Nanobody recognition of a YokE-like PH domain

The target is a YokE-like PH domain-containing protein, and the sequence used here may cover just one domain of it.

Target sequence: MGQFRKISSEELFPTEQLGPEIEGTVLFPTPNGMSELQGAYIATSERLFMNVDMGERVYERVVGMHEINGVASEEDTLTITFDIGPIKMVNLNIEDLRVFTDFLQSYIK

The binder is a nanobody, numbered sequentially along its chain rather than by an antibody convention.

Starting sequence: QVQLVETGGGLVQPGGSLRLSCTASGFTFSDYFMTWYRQAPGKQRELVAVIFEDGVTTNYTDSVRGRFTISRDNTKNMVYLQMNSLKPEDTAVYYCNVFPSTSWGQGTQVTVSS

A model of the two together, with the target as the first chain:
Amino acid sequence: MGQFRKISSEELFPTEQLGPEIEGTVLFPTPNGMSELQGAYIATSERLFMNVDMGERVYERVVGMHEINGVASEEDTLTITFDIGPIKMVNLNIEDLRVFTDFLQSYIK
Amino acid sequence: QVQLVETGGGLVQPGGSLRLSCTASGFTFSDYFMTWYRQAPGKQRELVAVIFEDGVTTNYTDSVRGRFTISRDNTKNMVYLQMNSLKPEDTAVYYCNVFPSTSWGQGTQVTVSS
């Protein structure tokens, strides 16, 4: 339904390296309760681009790697922990999850 | 750390109005969408209204649409909930929050009774 943008090399800082992408289901608060929405995250050596398809628009939040306190995976679930709390993405491809998790762990330390 | 302080609740008759305020700190307020939740006795906390960072994009649960208005002031780190045409069913403790924080304020009690 929604379409997620790509990151062009022109958007990267000079020292920034483009990393993996991952798509899955994000549990997101809506007035109809916690809804399962499609999401896509793109990681770079310096930033995490988080996108959620809300139907009429794609909600995007970009954070620096220094804002991430932890990353964990369990089965097909990714949990990224920020100062304000954890965010989960579920129904992930296992190989993509492993690649994405390893990448984040390399740069948030 | 996330800190949220809700005020403005009280006792009001059906058809009345109240304006709730939420003061937020411990995060960069203007970067996050904000929410109001409510919890009636014996029920699960439910999301009532959402306002995005732009201060214009909003959404509401069906039971309050047209009666409640969420707003924010990014310069003061404040979120508001204007509640009009109140009904006994709106009786609850109201909380603001920032997703995905699990830190909650004490909330503010709204009681609608004749």

The site spans several strands and loops of the target. It includes a nonpolar stretch from Phe28 to Pro31, a patch formed by Met54, Tyr59 and Arg61, and a segment from Ile84 to Ile87. All structures and effects on binding described here are computed, not measured. Each round alters the best design so far, called the baseline, and is judged against it.

Round 1 combines Glu53→Ala in CDR2 with Ser101→His in CDR3, and predicted affinity is lower. In the baseline, Glu53 hydrogen-bonds to target Tyr59, while Ser101 pairs backbone to backbone with target Ile84. Alanine cannot keep the first bond, and histidine may crowd the second. The variant has no reliable docking position, so neither explanation can be checked.

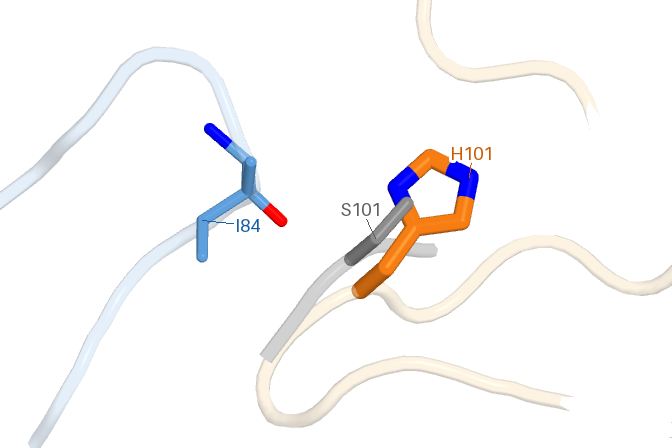
Ser101→His beside target Ile84, with the old side chain in gray, the new one in orange and target residues in blue. Each close-up shows one of several predicted models, with close polar atoms joined by dashes; some don't hold up in repeat predictions, and the text doesn't count them.

Round 2 makes Asn59→Phe in CDR2 and Pro100→Glu in CDR3. The pair lowers predicted affinity. Binder Asn59 rests on target Pro31, and Pro100 nestles against target Ile84, Gly85, Pro86 and Ile87. A carboxylate seems ill suited to that nonpolar surface, but the binding geometry becomes uncertain and either change could be responsible.

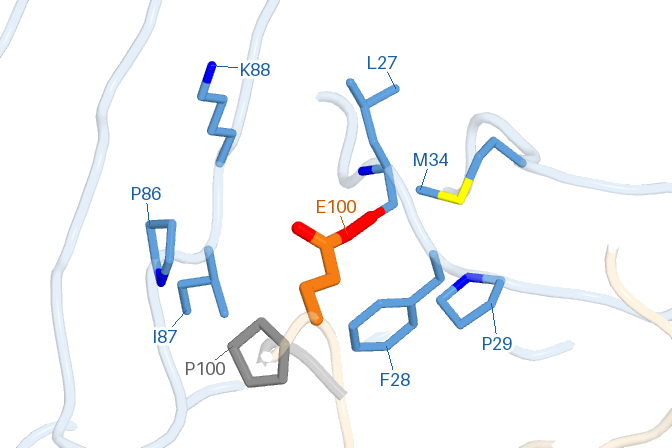
Pro100→Glu among target residues including Leu27, Met34, Pro86 and Ile87.

In round 3, Pro100→Thr alone gives lower predicted affinity. The model no longer places the nanobody with confidence. Proline both offers a nonpolar ring to the target's Ile84 segment and restrains the CDR3 backbone, and threonine probably replaces neither function well.

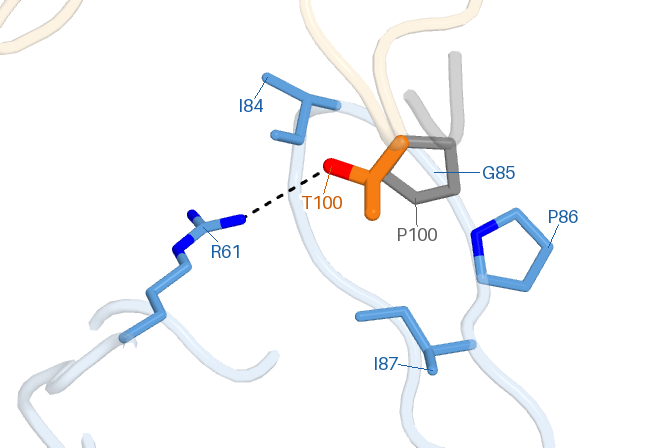
Pro100→Thr with target Arg61 and Ile84 through Ile87.

Round 4 pairs Val98→Leu with Thr102→Ala, both in CDR3, and predicted affinity is much lower. Each original residue only grazes target Ile84, yet the variant lacks a dependable bound arrangement. Such marginal contacts do not explain so large a loss.

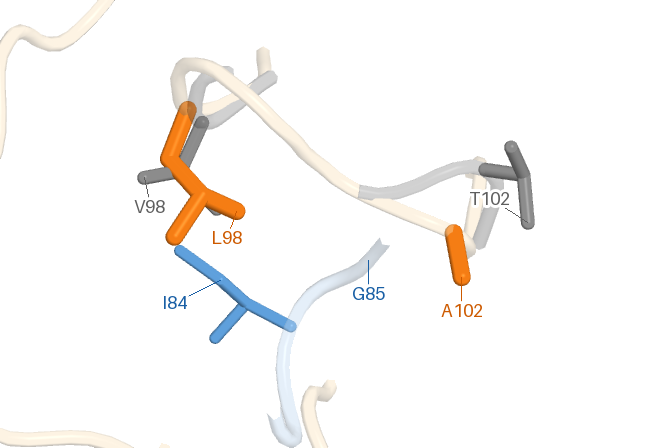
Val98→Leu and Thr102→Ala near target Ile84 and Gly85, overlaid on the baseline pose.

With Phe27→Thr in CDR1 and Ser101→Asn in CDR3, round 5 yields lower predicted affinity. Both binder positions meet target Ile84, one through its ring and the other through its backbone. Threonine offers the isoleucine less nonpolar surface, which may matter, but no trustworthy complex emerges and the two effects cannot be separated.

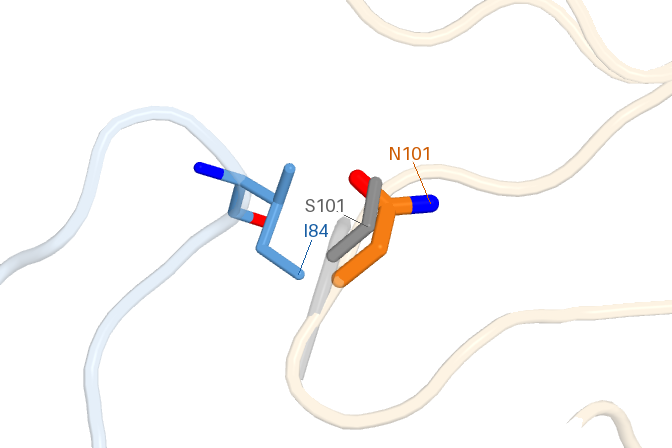
Ser101→Asn next to target Ile84.

Round 6 introduces Tyr32→Phe in CDR1 and Pro100→Ser. Predicted affinity is lower, and the docking is unresolved. Binder Tyr32 lies against target Arg61 and Ile84, and phenylalanine retains its ring without the hydroxyl. Since replacing Pro100 was costly by itself in round 3, this result says little about the hydroxyl.

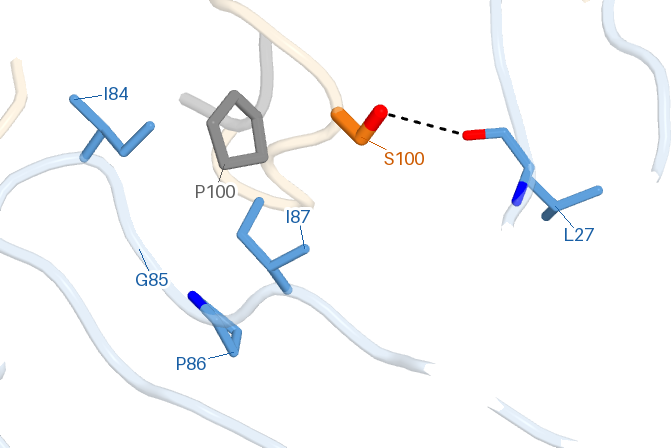
Pro100→Ser with target Leu27 and Ile84 through Ile87.

Phe33→Lys in CDR1, the change in round 7, leaves predicted affinity far lower. The binder's phenylalanine sits against target Phe28, Pro29 and Tyr59, a cluster of rings well matched to an aromatic partner. Lysine gives no convincing complex, plausibly because it puts a flexible, charged chain where a flat, nonpolar face belongs.

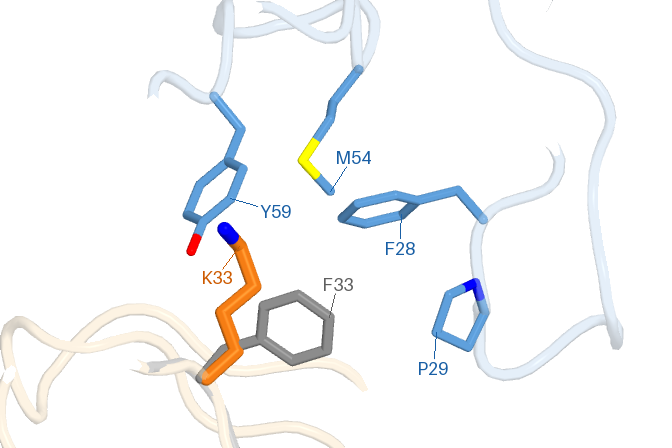
Phe33→Lys near target Phe28, Pro29, Met54 and Tyr59, overlaid on the baseline pose.

Round 8 tests Val98→Leu by itself, and predicted affinity is much lower, with no settled binding mode. This change is therefore enough to account for round 4. Valine only brushes target Ile84, so its compact, branched shape may matter mainly for supporting the base of CDR3.

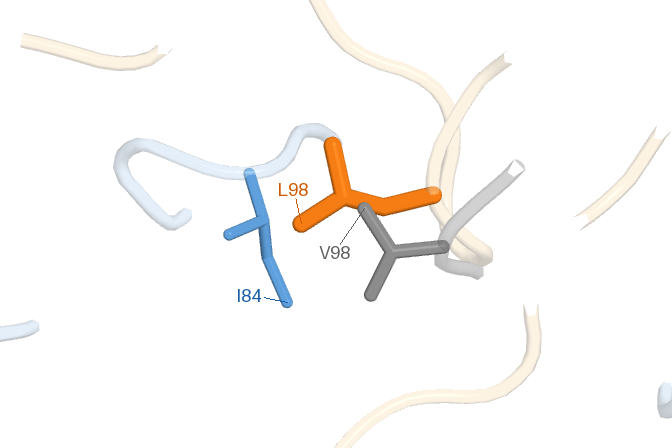
Val98→Leu beside target Ile84.

Round 9 combines Tyr32→Trp with Thr57→Glu in CDR2, and predicted affinity is much higher. Tryptophan keeps tyrosine's contacts with target Arg61 and Ile84 and extends to Val63, Phe82 and Ile87, suggesting that its larger ring fills a hydrophobic recess. Binder Glu57 forms a salt bridge with target Arg57, which threonine scarcely reached. Elsewhere, binder Val98 settles against Ile84, and binder Asp31 comes close to the like charge of target Glu67. This round cannot divide the credit, and both changes enter the baseline.

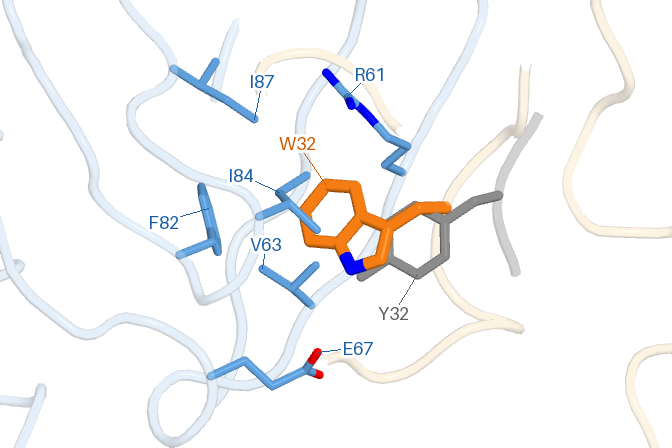
Tyr32→Trp among target Arg61, Val63, Glu67, Phe82, Ile84 and Ile87.

Round 10 tries Gly26→Asn in CDR1 with Pro100→Asn, giving lower predicted affinity. Binder position 26 remains at the fringe of target Asp83. Asn100 gives up proline's snug fit against target Ile84, Gly85 and Ile87, and only skims Leu27, Met34 and Ile87. Binder Trp32 and Phe99 also lose packing, despite new hydrogen bonds from binder Thr28 to Asp83. Losing the proline is the likelier cause, in keeping with its other replacements.

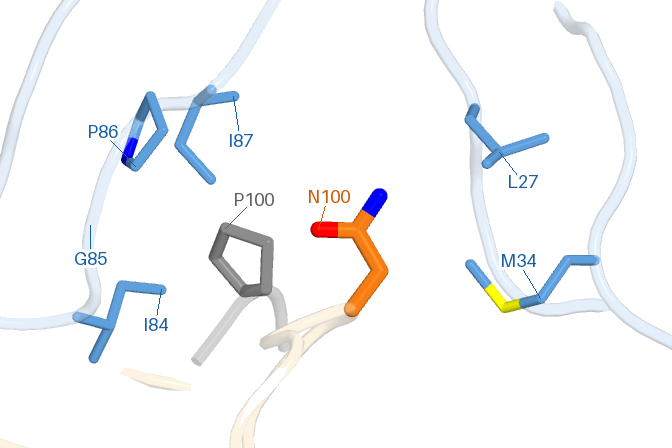
Pro100→Asn with target Leu27, Met34 and Ile84 through Ile87.

In round 11, Asp31→Thr in CDR1 makes predicted affinity higher. The binder's aspartate sat near Glu67, on a target helix, and threonine hydrogen-bonds to that glutamate instead. Relief of charge repulsion, helped by a neutral hydrogen-bond donor, is the likely explanation. Thr31 joins the baseline.

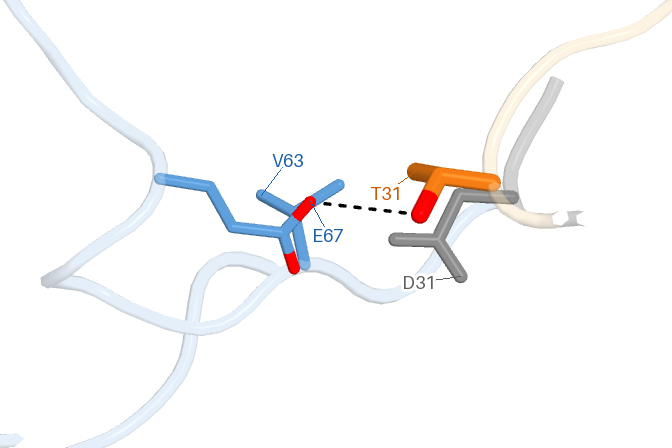
Asp31→Thr with target Val63 and Glu67.

Round 12 makes Gly26→Lys and Asn59→Ile, and predicted affinity is higher. Binder Lys26 finds no lasting partner on the target. Binder Ile59 packs against target Thr30 and Pro31, where asparagine had come to make only glancing contact. Neighboring contacts shift too: binder Val50 gains target Pro29, while Trp32 loses target Val63. Better nonpolar packing by isoleucine is a plausible source of the gain, although the changes are not separated here. Both are carried forward.

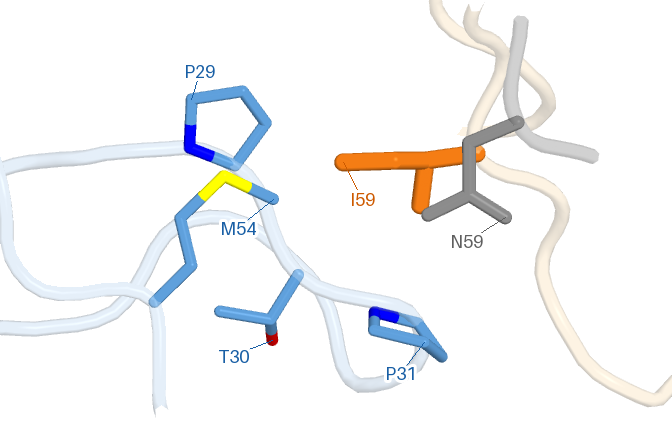
Asn59→Ile with target Pro29, Thr30, Pro31 and Met54.

Phe27→Leu and Phe99→Leu, in CDR1 and CDR3, give far lower predicted affinity in round 13. Binder Phe27 covers target Asp83 and Ile84, and Phe99 covers target Leu27 and Met34. The variant cannot be positioned reliably. Leucine is also hydrophobic, so the size or flatness of at least one ring appears important.

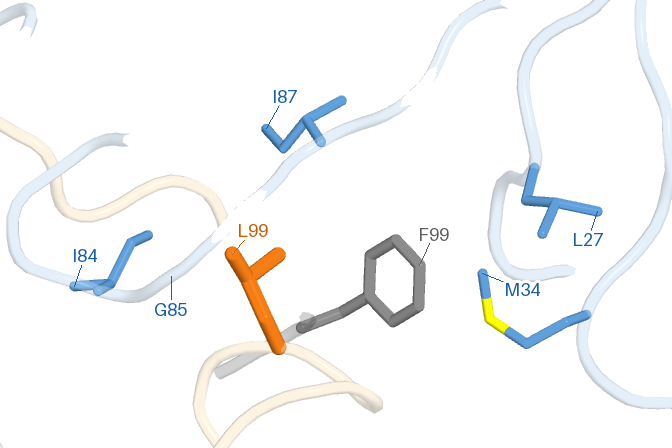
Phe99→Leu with target Leu27, Met34, Ile84, Gly85 and Ile87.

Round 14 alters CDR2 with Phe52→Tyr and Ile59→Asp. Predicted affinity is much lower. Binder Phe52 packs against target Phe28, Met54 and Tyr59, whereas tyrosine keeps only the last of these. Binder Asp59 retains target Pro31 but loses Thr30. Both changes bring polar groups to largely nonpolar surfaces, a probable cost that cannot be assigned to either alone.

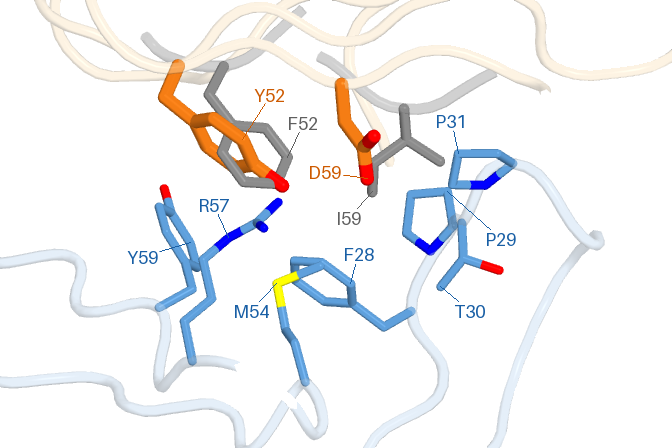
Phe52→Tyr and Ile59→Asp with target Phe28 through Pro31, Met54, Arg57 and Tyr59.

Round 15 makes the reversion Trp32→Tyr, and predicted affinity is far lower. Both side chains touch target Ile84 and, in this background, hydrogen-bond to Asp83. Tyrosine, however, lies against Arg61 and no longer reaches Phe82 or Ile87, and binder Glu53 loses a salt bridge to Arg61. This isolated change establishes tryptophan's value in the model and suggests that it supplied much of the gain in round 9.

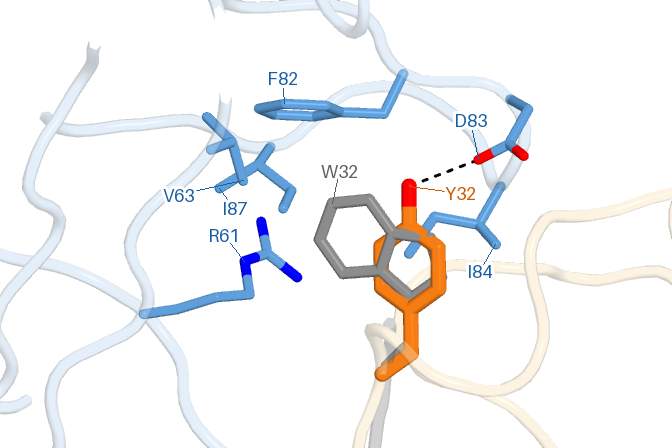
Trp32→Tyr among target Arg61, Val63, Phe82, Asp83, Ile84 and Ile87.

For Ile59→His in round 16, predicted affinity is lower. Histidine leaves target Thr30 and Pro31 for Met54, while binder Val50 loses target Pro29 and Phe52 loses target Phe28. An aliphatic side chain seems to fit this loop better than a polar ring, supporting a role for isoleucine in round 12.

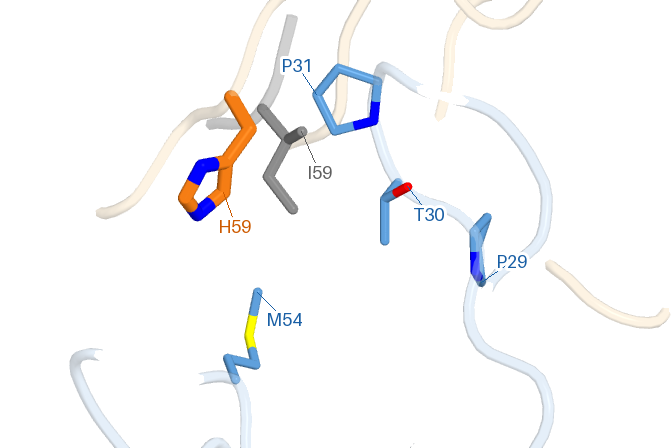
Ile59→His with target Pro29, Thr30, Pro31 and Met54.

The best design is the baseline from round 12, carrying Gly26→Lys, Asp31→Thr, Tyr32→Trp, Thr57→Glu and Asn59→Ile. Its predicted affinity is much higher than the starting nanobody's, and its interface is modelled with confidence.

Final sequence: QVQLVETGGGLVQPGGSLRLSCTASKFTFSTWFMTWYRQAPGKQRELVAVIFEDGVETIYTDSVRGRFTISRDNTKNMVYLQMNSLKPEDTAVYYCNVFPSTSWGQGTQVTVSS

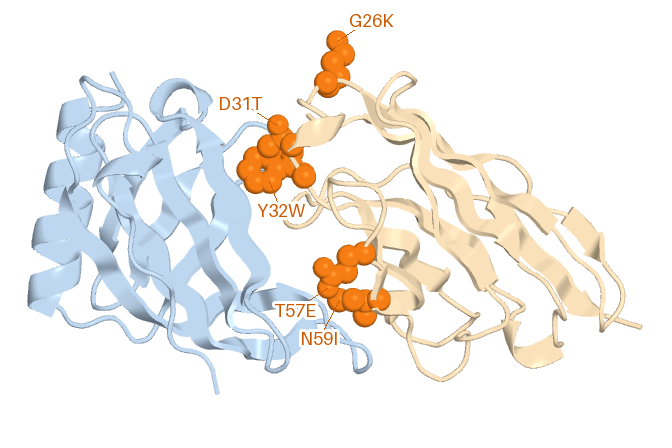
The final complex, with the target in pale blue, the binder in pale orange and the side chains that differ from the start as orange spheres.

The predictions favor a binder that surrounds target Ile84 with closely fitted nonpolar groups. Trp32 reaches Phe82 and Ile87, Pro100 lies along the adjoining segment, and compact Val98 sits beside Ile84, while Ser101 pairs with its backbone. On the target's Phe28 to Pro31 stretch, they favor aromatic Phe33 and aliphatic Ile59 in the binder. Phenylalanines at binder positions 27, 52 and 99 also look worth keeping, though each was changed only as part of a pair.

Around this core, the models favor neutral threonine over aspartate at binder position 31, although in the final complex it contacts target Arg61 rather than Glu67. Binder Glu53 and Glu57 complement target Arg61 and Arg57, but their individual contributions remain untested. The predictions argue against shrinking Trp32, enlarging Val98, replacing Pro100 with a polar residue, or placing charged or polar side chains at binder positions 33 and 59.